Mutating a nanobody against D-ribose pyranase

The target is bacterial D-ribose pyranase: MLKHIDPILSPELLYALRAMGHRHDIAIVDANFPCDGGDDRLIRLDGVDGPRALEAIIGVFPLEEQEPHVAWRMIAENDPAKILPVFKDYASVLEKSEGKPIELTAVEPDNFKDRVRAAHTVVVTGERRFYGGVILRKGVIAPE

The starting nanobody, numbered sequentially rather than by an antibody scheme: EVQLVESGGGLVQAGGSLRLSCVASGIVFGIVAAAWYRQPPGNERDWVATINSRRSEYADSVKGRFTVSRDNAKNTLYLQMNSLEPEDTATYYCWDVTSDIWGQGTLVTVSS

Modelled complex:
Amino acid sequence: MLKHIDPILSPELLYALRAMGHRHDIAIVDANFPCDGGDDRLIRLDGVDGPRALEAIIGVFPLEEQEPHVAWRMIAENDPAKILPVFKDYASVLEKSEGKPIELTAVEPDNFKDRVRAAHTVVVTGERRFYGGVILRKGVIAPE
Amino acid sequence: EVQLVESGGGLVQAGGSLRLSCVASGIVFGIVAAAWYRQPPGNERDWVATINSRRSEYADSVKGRFTVSRDNAKNTLYLQMNSLEPEDTATYYCWDVTSDIWGQGTLVTVSS
Repeated sequence: MLKHIDPILSPELLYALRAMGHRHDIAIVDANFPCDGGDDRLIRLDGVDGPRALEAIIGVFPLEEQEPHVAWRMIAENDPAKILPVFKDYASVLEKSEGKPIELTAVEPDNFKDRVRAAHTVVVTGERRFYGGVILRKGVIAPE
Repeated sequence: EVQLVESGGGLVQAGGSLRLSCVASGIVFGIVAAAWYRQPPGNERDWVATINSRRSEYADSVKGRFTVSRDNAKNTLYLQMNSLEPEDTATYYCWDVTSDIWGQGTLVTVSS
């Protein structure tokens, strides 16, 4: 374990988070999410739900601030206005971390899958709720 | 503003090769993550290949025949297509994931 590092951040996940650069994306996906076989960028946190994984990740991961969209979720049930409990949980984790509300940009499930395919890192969780994915864009840590 | 322009499409015989280009303008940090899609006539758009900072990935139907690459000095994404088959006939689109911008498409026709 490391000081100030959430214990669910495995050596593999810490390596991936550190290797990510500015404007690289990380996807956190639910247990039912279709991940293609042979995808070696998958990191598994099977015993951890989505909000818990997000909490651990965002504790060390600088969210992008220079772009209009920095976090994405799926549209549920063909209704972009529908807000599921899992979306509220993700929004709550991000607001607590960032000190302000962070918009979860709703995109079609096929577009979300395409964005997961393009992401630098994919974290597969034990989140059981439908549409339980979130994508984040990495920002920068400004020098002091 | 970001703009993407595809080129290199055309008519080719089965078994032939083409190289598609997608030139990006208005990109400050180069192409970070991008993809090629294709839309066969009268059909839905299909994923072809994706490239990011770590690796390239391919649809099963094109593995071993197609290669995606990029040249960030020229802000250009490439798709090298070898051993072309009639089912590869489609309009090919590039997508820059970071900017969420699509190109206009370039038509590839593979004749038997």

Every structure and binding outcome here is a computed prediction, with no measurement behind it.

Q: Do Phe29→Tyr and Trp95→Tyr make the nanobody a better or a worse binder?

A: A worse one, by prediction. In the starting design, Phe29 in CDR1 rests against the target's Arg23, and Trp95 in CDR3 lies across its Asp114 and Arg115. The mutant cannot be placed reliably on the target, so its contacts are unknown, and neither mutation can be singled out.

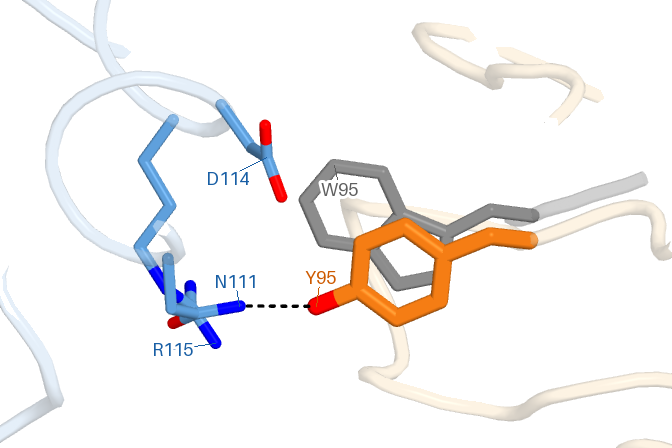
Trp95→Tyr beside the target's Asn111, Asp114 and Arg115, with the old side chain gray, the new one orange and target residues blue. In every panel, a dashed line is a polar contact in that particular model; the description keeps to bonds found in a majority of the models.

Q: Does Trp95→Ser alone give stronger binding than the starting design?

A: No, predicted binding weakens. Again the model settles on no clear binding position. Serine is probably too small to replace the broad ring covering the target's helix at Asp114 and Arg115.

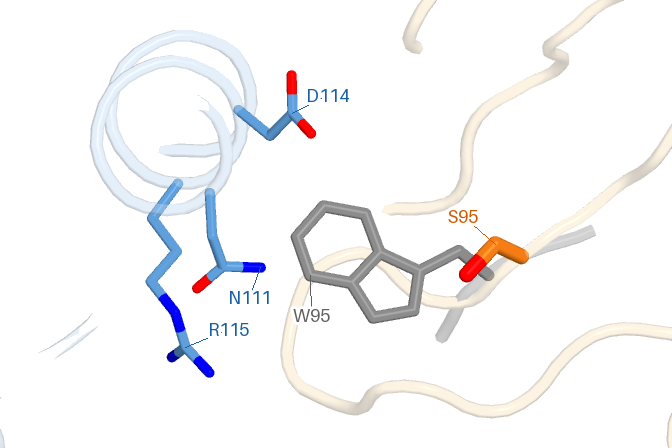
Trp95→Ser near the target's Asn111, Asp114 and Arg115.

Q: Suppose Thr50→Ala is introduced in CDR2. Is binding predicted to drop?

A: Yes, it is predicted to drop. Thr50 sits against the target's Arg117 and Ala118. Alanine lacks its hydroxyl and one carbon and may leave a gap, though the mutant's placement is too uncertain to confirm that.

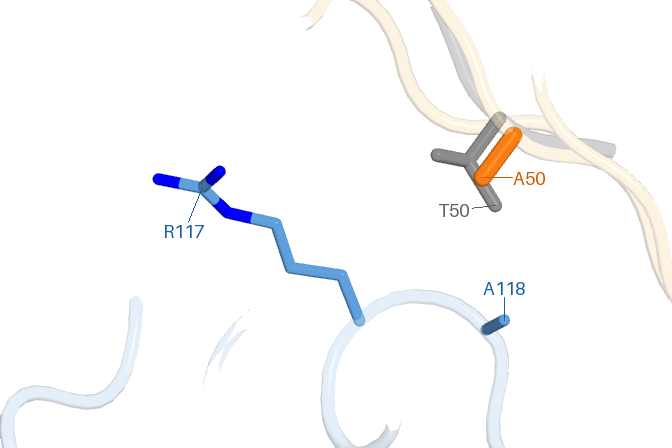
Thr50→Ala beside the target's Arg117 and Ala118.

Q: Is the binder better or worse with Phe29→Ile and Arg55→Ala?

A: Neither; predicted binding stays comparable. Ile29 gives up the target's Arg23 and only grazes His22. In CDR2, Ala55 loses salt bridges to the target's Asp39 and Asp40, but also removes a positive charge pressed against Arg41, while the binder's Val32 gains contact with the target's His24. These effects may cancel. The starting design remains the best design so far.

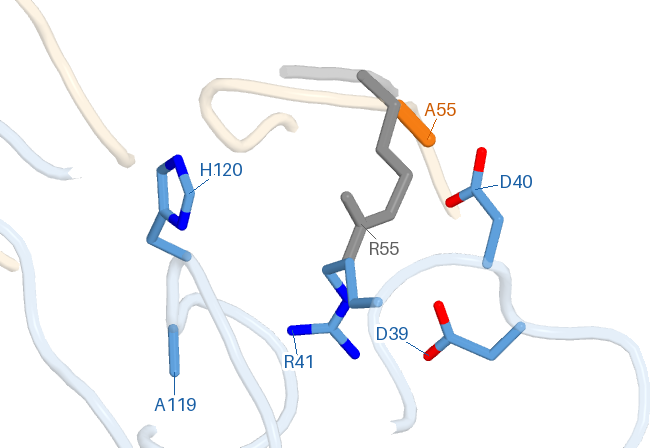
Arg55→Ala near the target's Asp39, Asp40 and Arg41.

Q: Do Trp95→Glu and Val97→Asn strengthen binding?

A: No, binding is expected to weaken, and no dependable arrangement emerges. Both CDR3 mutations trade nonpolar surface for polar groups. Glutamate could be repelled by the target's Asp114, and asparagine may suit the target's Ala118 less well than valine does.

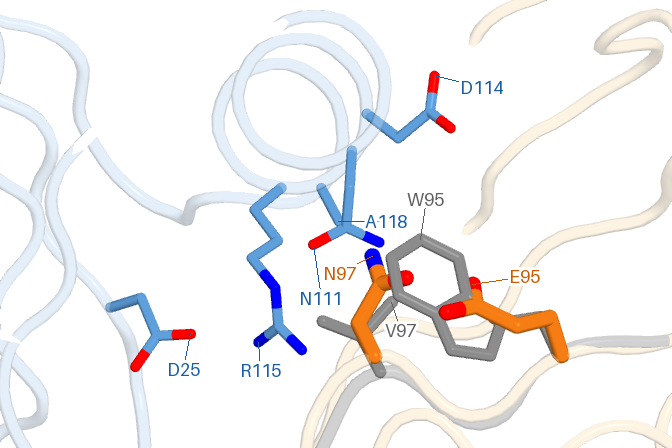
Trp95→Glu and Val97→Asn overlaid on the earlier design's pose, near the target's Asp114, Arg115 and Ala118.

Q: Assume Val32→Ile and Arg55→His are made together. Does predicted binding fall?

A: No, it is predicted to rise. Ile32 in CDR1 only brushes the target, much as valine did. His55 gives up arginine's salt bridges but hydrogen bonds to the target's Arg41 and the backbone of Arg117. A mostly neutral ring is plausibly a better neighbor for Arg41, although neither mutation is tested alone. The binder's Asn52 also gains a hydrogen bond to the target's Ala118 backbone, and its Glu57 settles against the target's Arg117. Both mutations are kept.

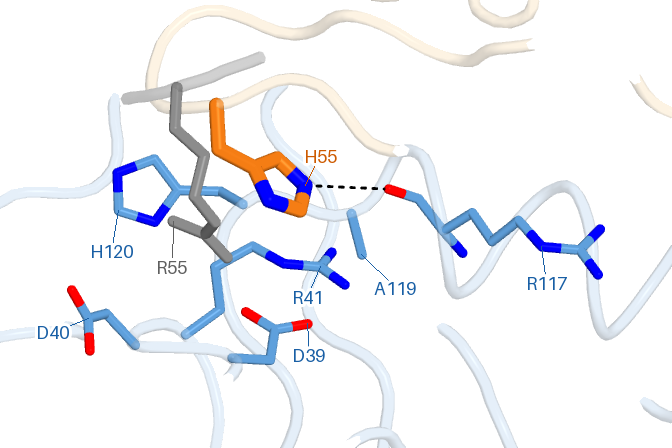
Arg55→His among the target's Asp39, Asp40, Arg41 and Arg117.

Q: Would Ser99→Arg in CDR3 make this a better or a worse binder?

A: A far better one, as modelled, and the mutation is carried forward. Neither side chain holds a lasting contact with the target. The binder's Val97 newly leans on the target's Arg115, but the contacts do not explain so large a gain.

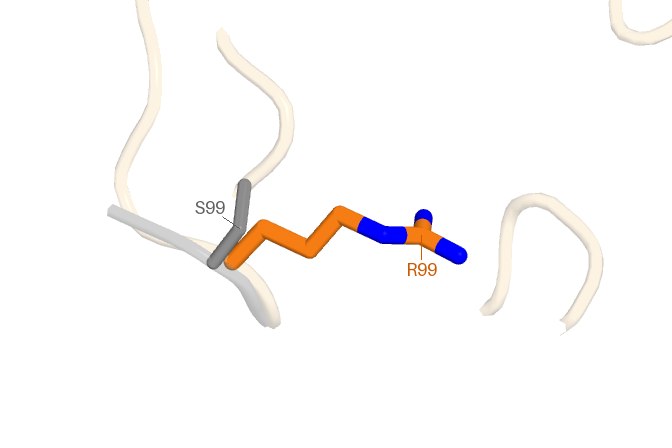
Ser99→Arg, with no target residue close enough to draw.

Q: Does Glu57→Asp in CDR2 give stronger binding than the best design so far?

A: No, computed binding weakens. Although near the target's negative Asp36 and Asp39, Glu57 now forms a salt bridge with its Arg117. Aspartate has the same charge but is one carbon shorter and apparently cannot reach. The binder's Arg54 also loses a hydrogen bond to the target's His120.

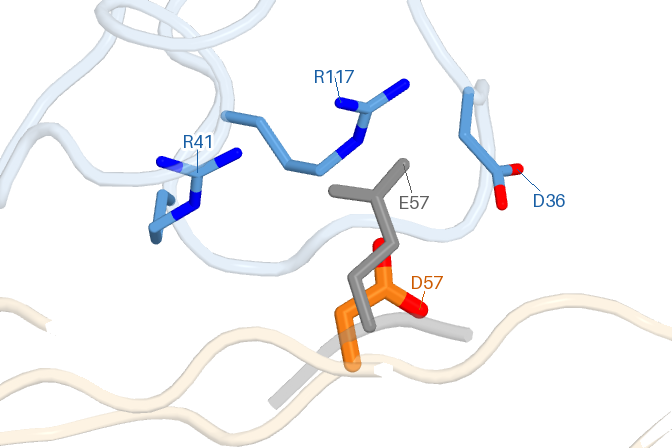
Glu57→Asp near the target's Asp36, Arg41 and Arg117.

Q: Suppose CDR2 takes Ser53→Tyr and Arg54→Ile. Is binding expected to drop?

A: Yes, a large drop is predicted. Tyr53 lies against the target's His24 and His120, which serine hardly reached. Ile54 still touches the target's Arg41, but loses arginine's hydrogen bonds to the Asp40 backbone and to both the backbone and side chain of His120. That loss probably outweighs the added packing.

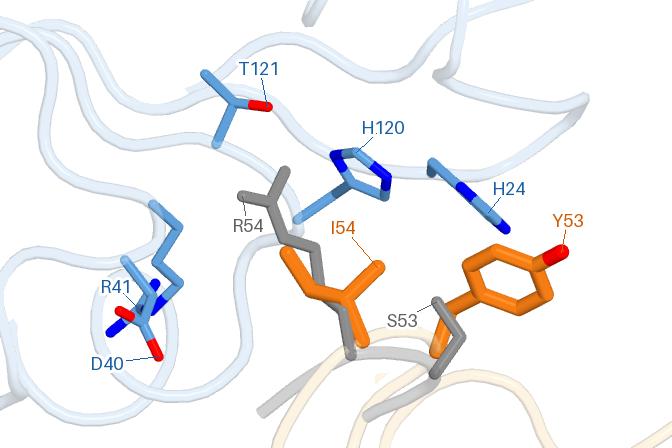
Ser53→Tyr and Arg54→Ile beside the target's His24, Asp40, Arg41 and His120.

Q: Do Phe29→Tyr and Ser53→His leave the binder better or worse?

A: Better, by prediction, and both are kept. Tyr29 rests on the target's Arg23 as phenylalanine did, while His53 makes fuller contact with the target's His120 than serine. That added contact may help, but the two mutations' shares cannot be separated.

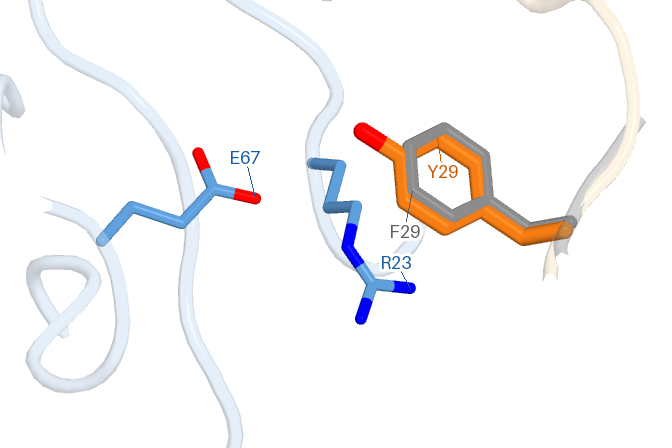
Phe29→Tyr near the target's Arg23 and Glu67.

Q: Does stronger binding result from Tyr29→Trp with Thr50→Leu?

A: No, modelled binding weakens. Trp29 still meets the target's Arg23, and Leu50 its Arg117 and Ala118. The binder's His53 even gains contact with the target's His24 and a hydrogen bond to His120. The larger side chains may fit less well, but the contacts do not account for the loss.

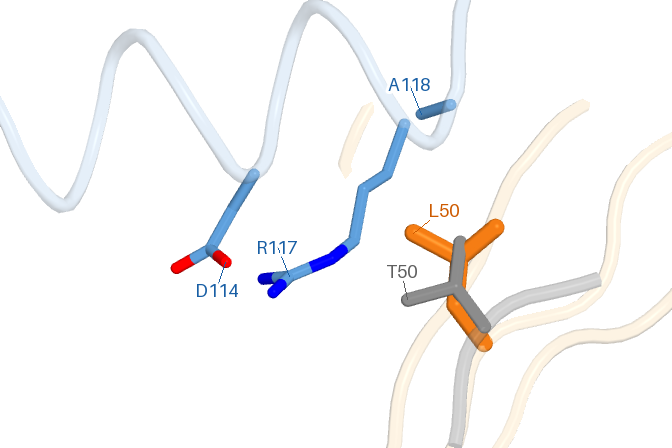
Thr50→Leu beside the target's Asp114, Arg117 and Ala118.

Q: If Arg54→Tyr and Val97→Met are introduced, is binding predicted to fall?

A: Yes, it is predicted to fall sharply, and the mutant has no trustworthy position on the target. Tyrosine may fail to reproduce Arg54's hydrogen bonds to the target's His120, and methionine may crowd the spot where valine meets the target's Arg115 and Ala118.

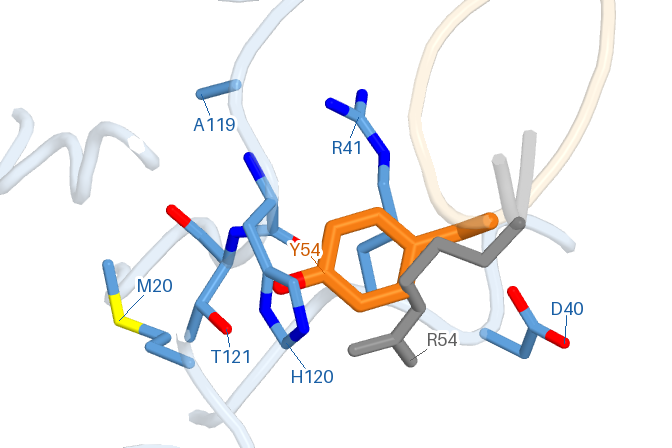
Arg54→Tyr overlaid on the earlier design's pose, near the target's Asp40, Arg41 and His120.

Q: Does His55→Trp yield a better or a worse binder?

A: A worse one, as computed. Tryptophan covers the target's Arg41 and His120 but lacks histidine's hydrogen bond to Arg41. On the binder, Arg54 also loses contact with the target's Arg41, and Glu57 its salt bridge to the target's Arg117. The bigger ring seems to disturb its neighbors.

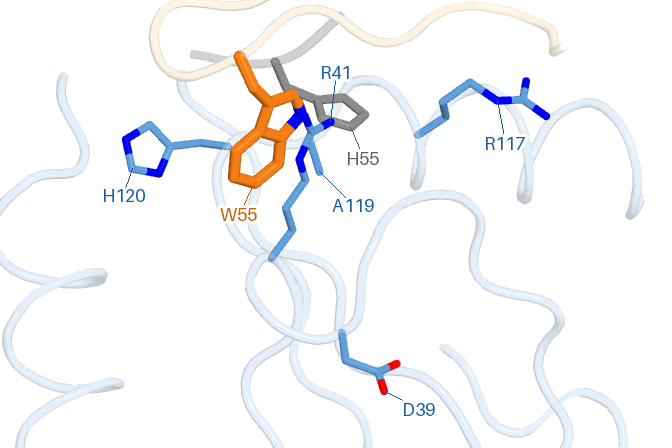
His55→Trp among the target's Arg41, Arg117 and His120.

Q: Do the reversions His53→Ser and Arg99→Ser strengthen binding?

A: No, predicted binding weakens, even though the binder's Thr98 gains contact with the target's Arg23. Ser53 only skims the target's His24 and His120, and position 99 still has no stable partner. The result fits the earlier benefit of Arg99 but leaves His53's own contribution open.

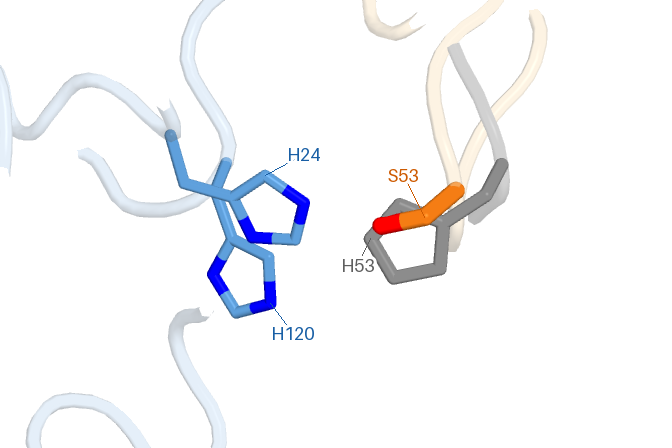
His53→Ser beside the target's His24 and His120.

Q: Assume Tyr29→Asp and His55→Ile are made. Is a drop in binding predicted?

A: Yes, a steep drop is predicted. Asp29 forms a salt bridge with the target's Arg23, but the binder's Arg99 now sits near that same positive residue. Ile55 touches the target's Arg41 without hydrogen bonding to it. The binder also loses Ala33's contact with Ala118, an Arg54 hydrogen bond to His120 and Glu57's salt bridge to Arg117. The new charge pair apparently cannot offset these losses.

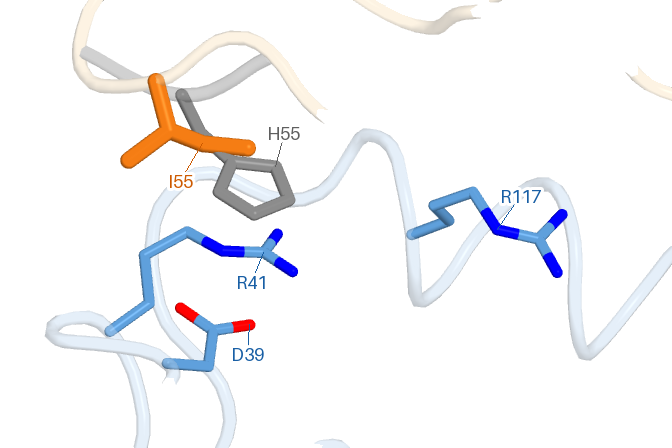
His55→Ile near the target's Asp39, Arg41 and Arg117.

Q: With Val97→Phe and Asp100→Thr in CDR3, is the binder better or worse?

A: Far worse, by prediction. Phe97 extends valine's contacts to the target's Asp114, but the binder's Trp95 loses its place there. Thr100 cannot keep aspartate's salt bridge to the target's Arg115. Hydrogen bonds from the binder's Thr98 and Arg54 to the target's Arg137 and His120 also go. Crowding, the lost charge or both could be responsible.

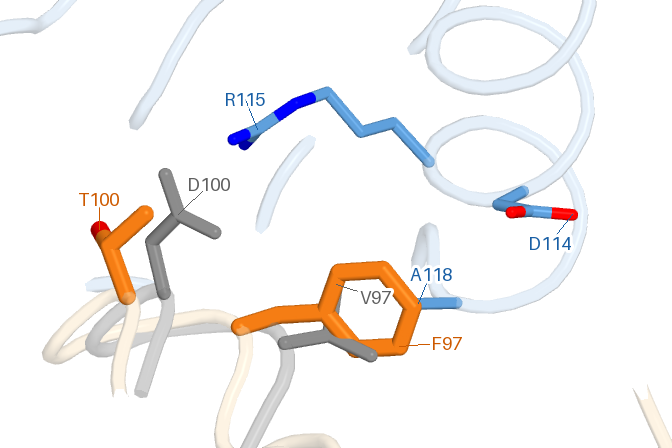
Val97→Phe and Asp100→Thr beside the target's Asp114, Arg115 and Ala118.

Q: Do Tyr29→Leu and Thr50→Tyr give stronger binding than the best design so far?

A: No, binding is expected to weaken greatly, and the mutant's contacts cannot be modelled with confidence. Leucine removes the ring lying on the target's Arg23, and tyrosine may be too large for threonine's place against the target's Arg117 and Ala118.

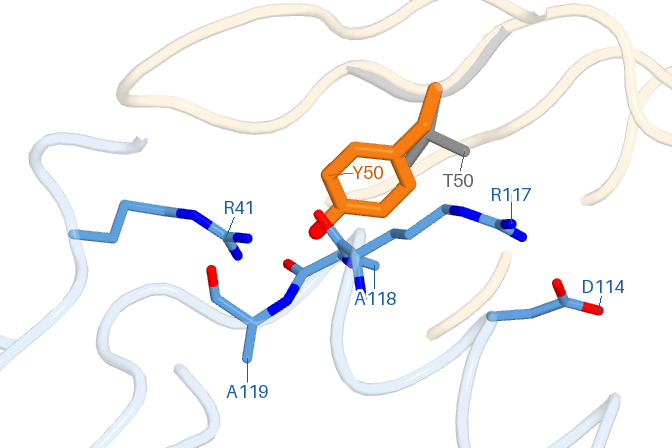
Thr50→Tyr overlaid on the earlier design's pose, near the target's Arg117 and Ala118.

The best design overall carries Phe29→Tyr, Val32→Ile, Ser53→His, Arg55→His and Ser99→Arg. It has a confidently modelled interface and is predicted to bind far better than the start.

Its sequence: EVQLVESGGGLVQAGGSLRLSCVASGIVYGIIAAAWYRQPPGNERDWVATINHRHSEYADSVKGRFTVSRDNAKNTLYLQMNSLEPEDTATYYCWDVTRDIWGQGTLVTVSS

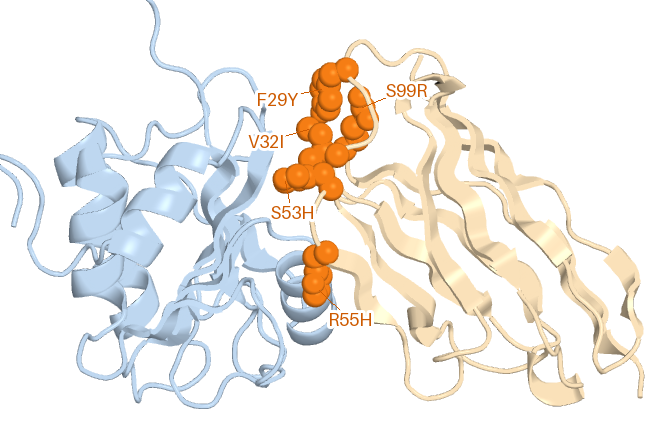
The final complex, with the target pale blue, the binder pale orange and the side chains that differ from the start as orange spheres.

Along the target's helix from Asp114 to Ala118, the predictions favor a binder with a broad aromatic ring at Trp95 and compact, branched side chains at Thr50 and Val97, supported by the framework's Tyr37 and Trp47. They also favor acids that reach the target's arginines: Glu57 for Arg117 and, less certainly, Asp100 for Arg115.

Around the target's Arg41 and His120, they favor polar CDR2 side chains, with Arg54 and His55 supplying hydrogen bonds and His53 adding contact. The binder's Tyr29 and Ile32 meet the target's Arg23, and arginine is strongly favored over serine at binder position 99 despite having no steady partner. The predictions argue against shortening positions 50, 57 or 95, and against hydrophobic replacements for His55. Paired mutations suggest also keeping Arg54 and avoiding extra bulk at 50 and 97. New contacts repeatedly fail to pay off when existing hydrogen bonds or salt bridges are lost with them.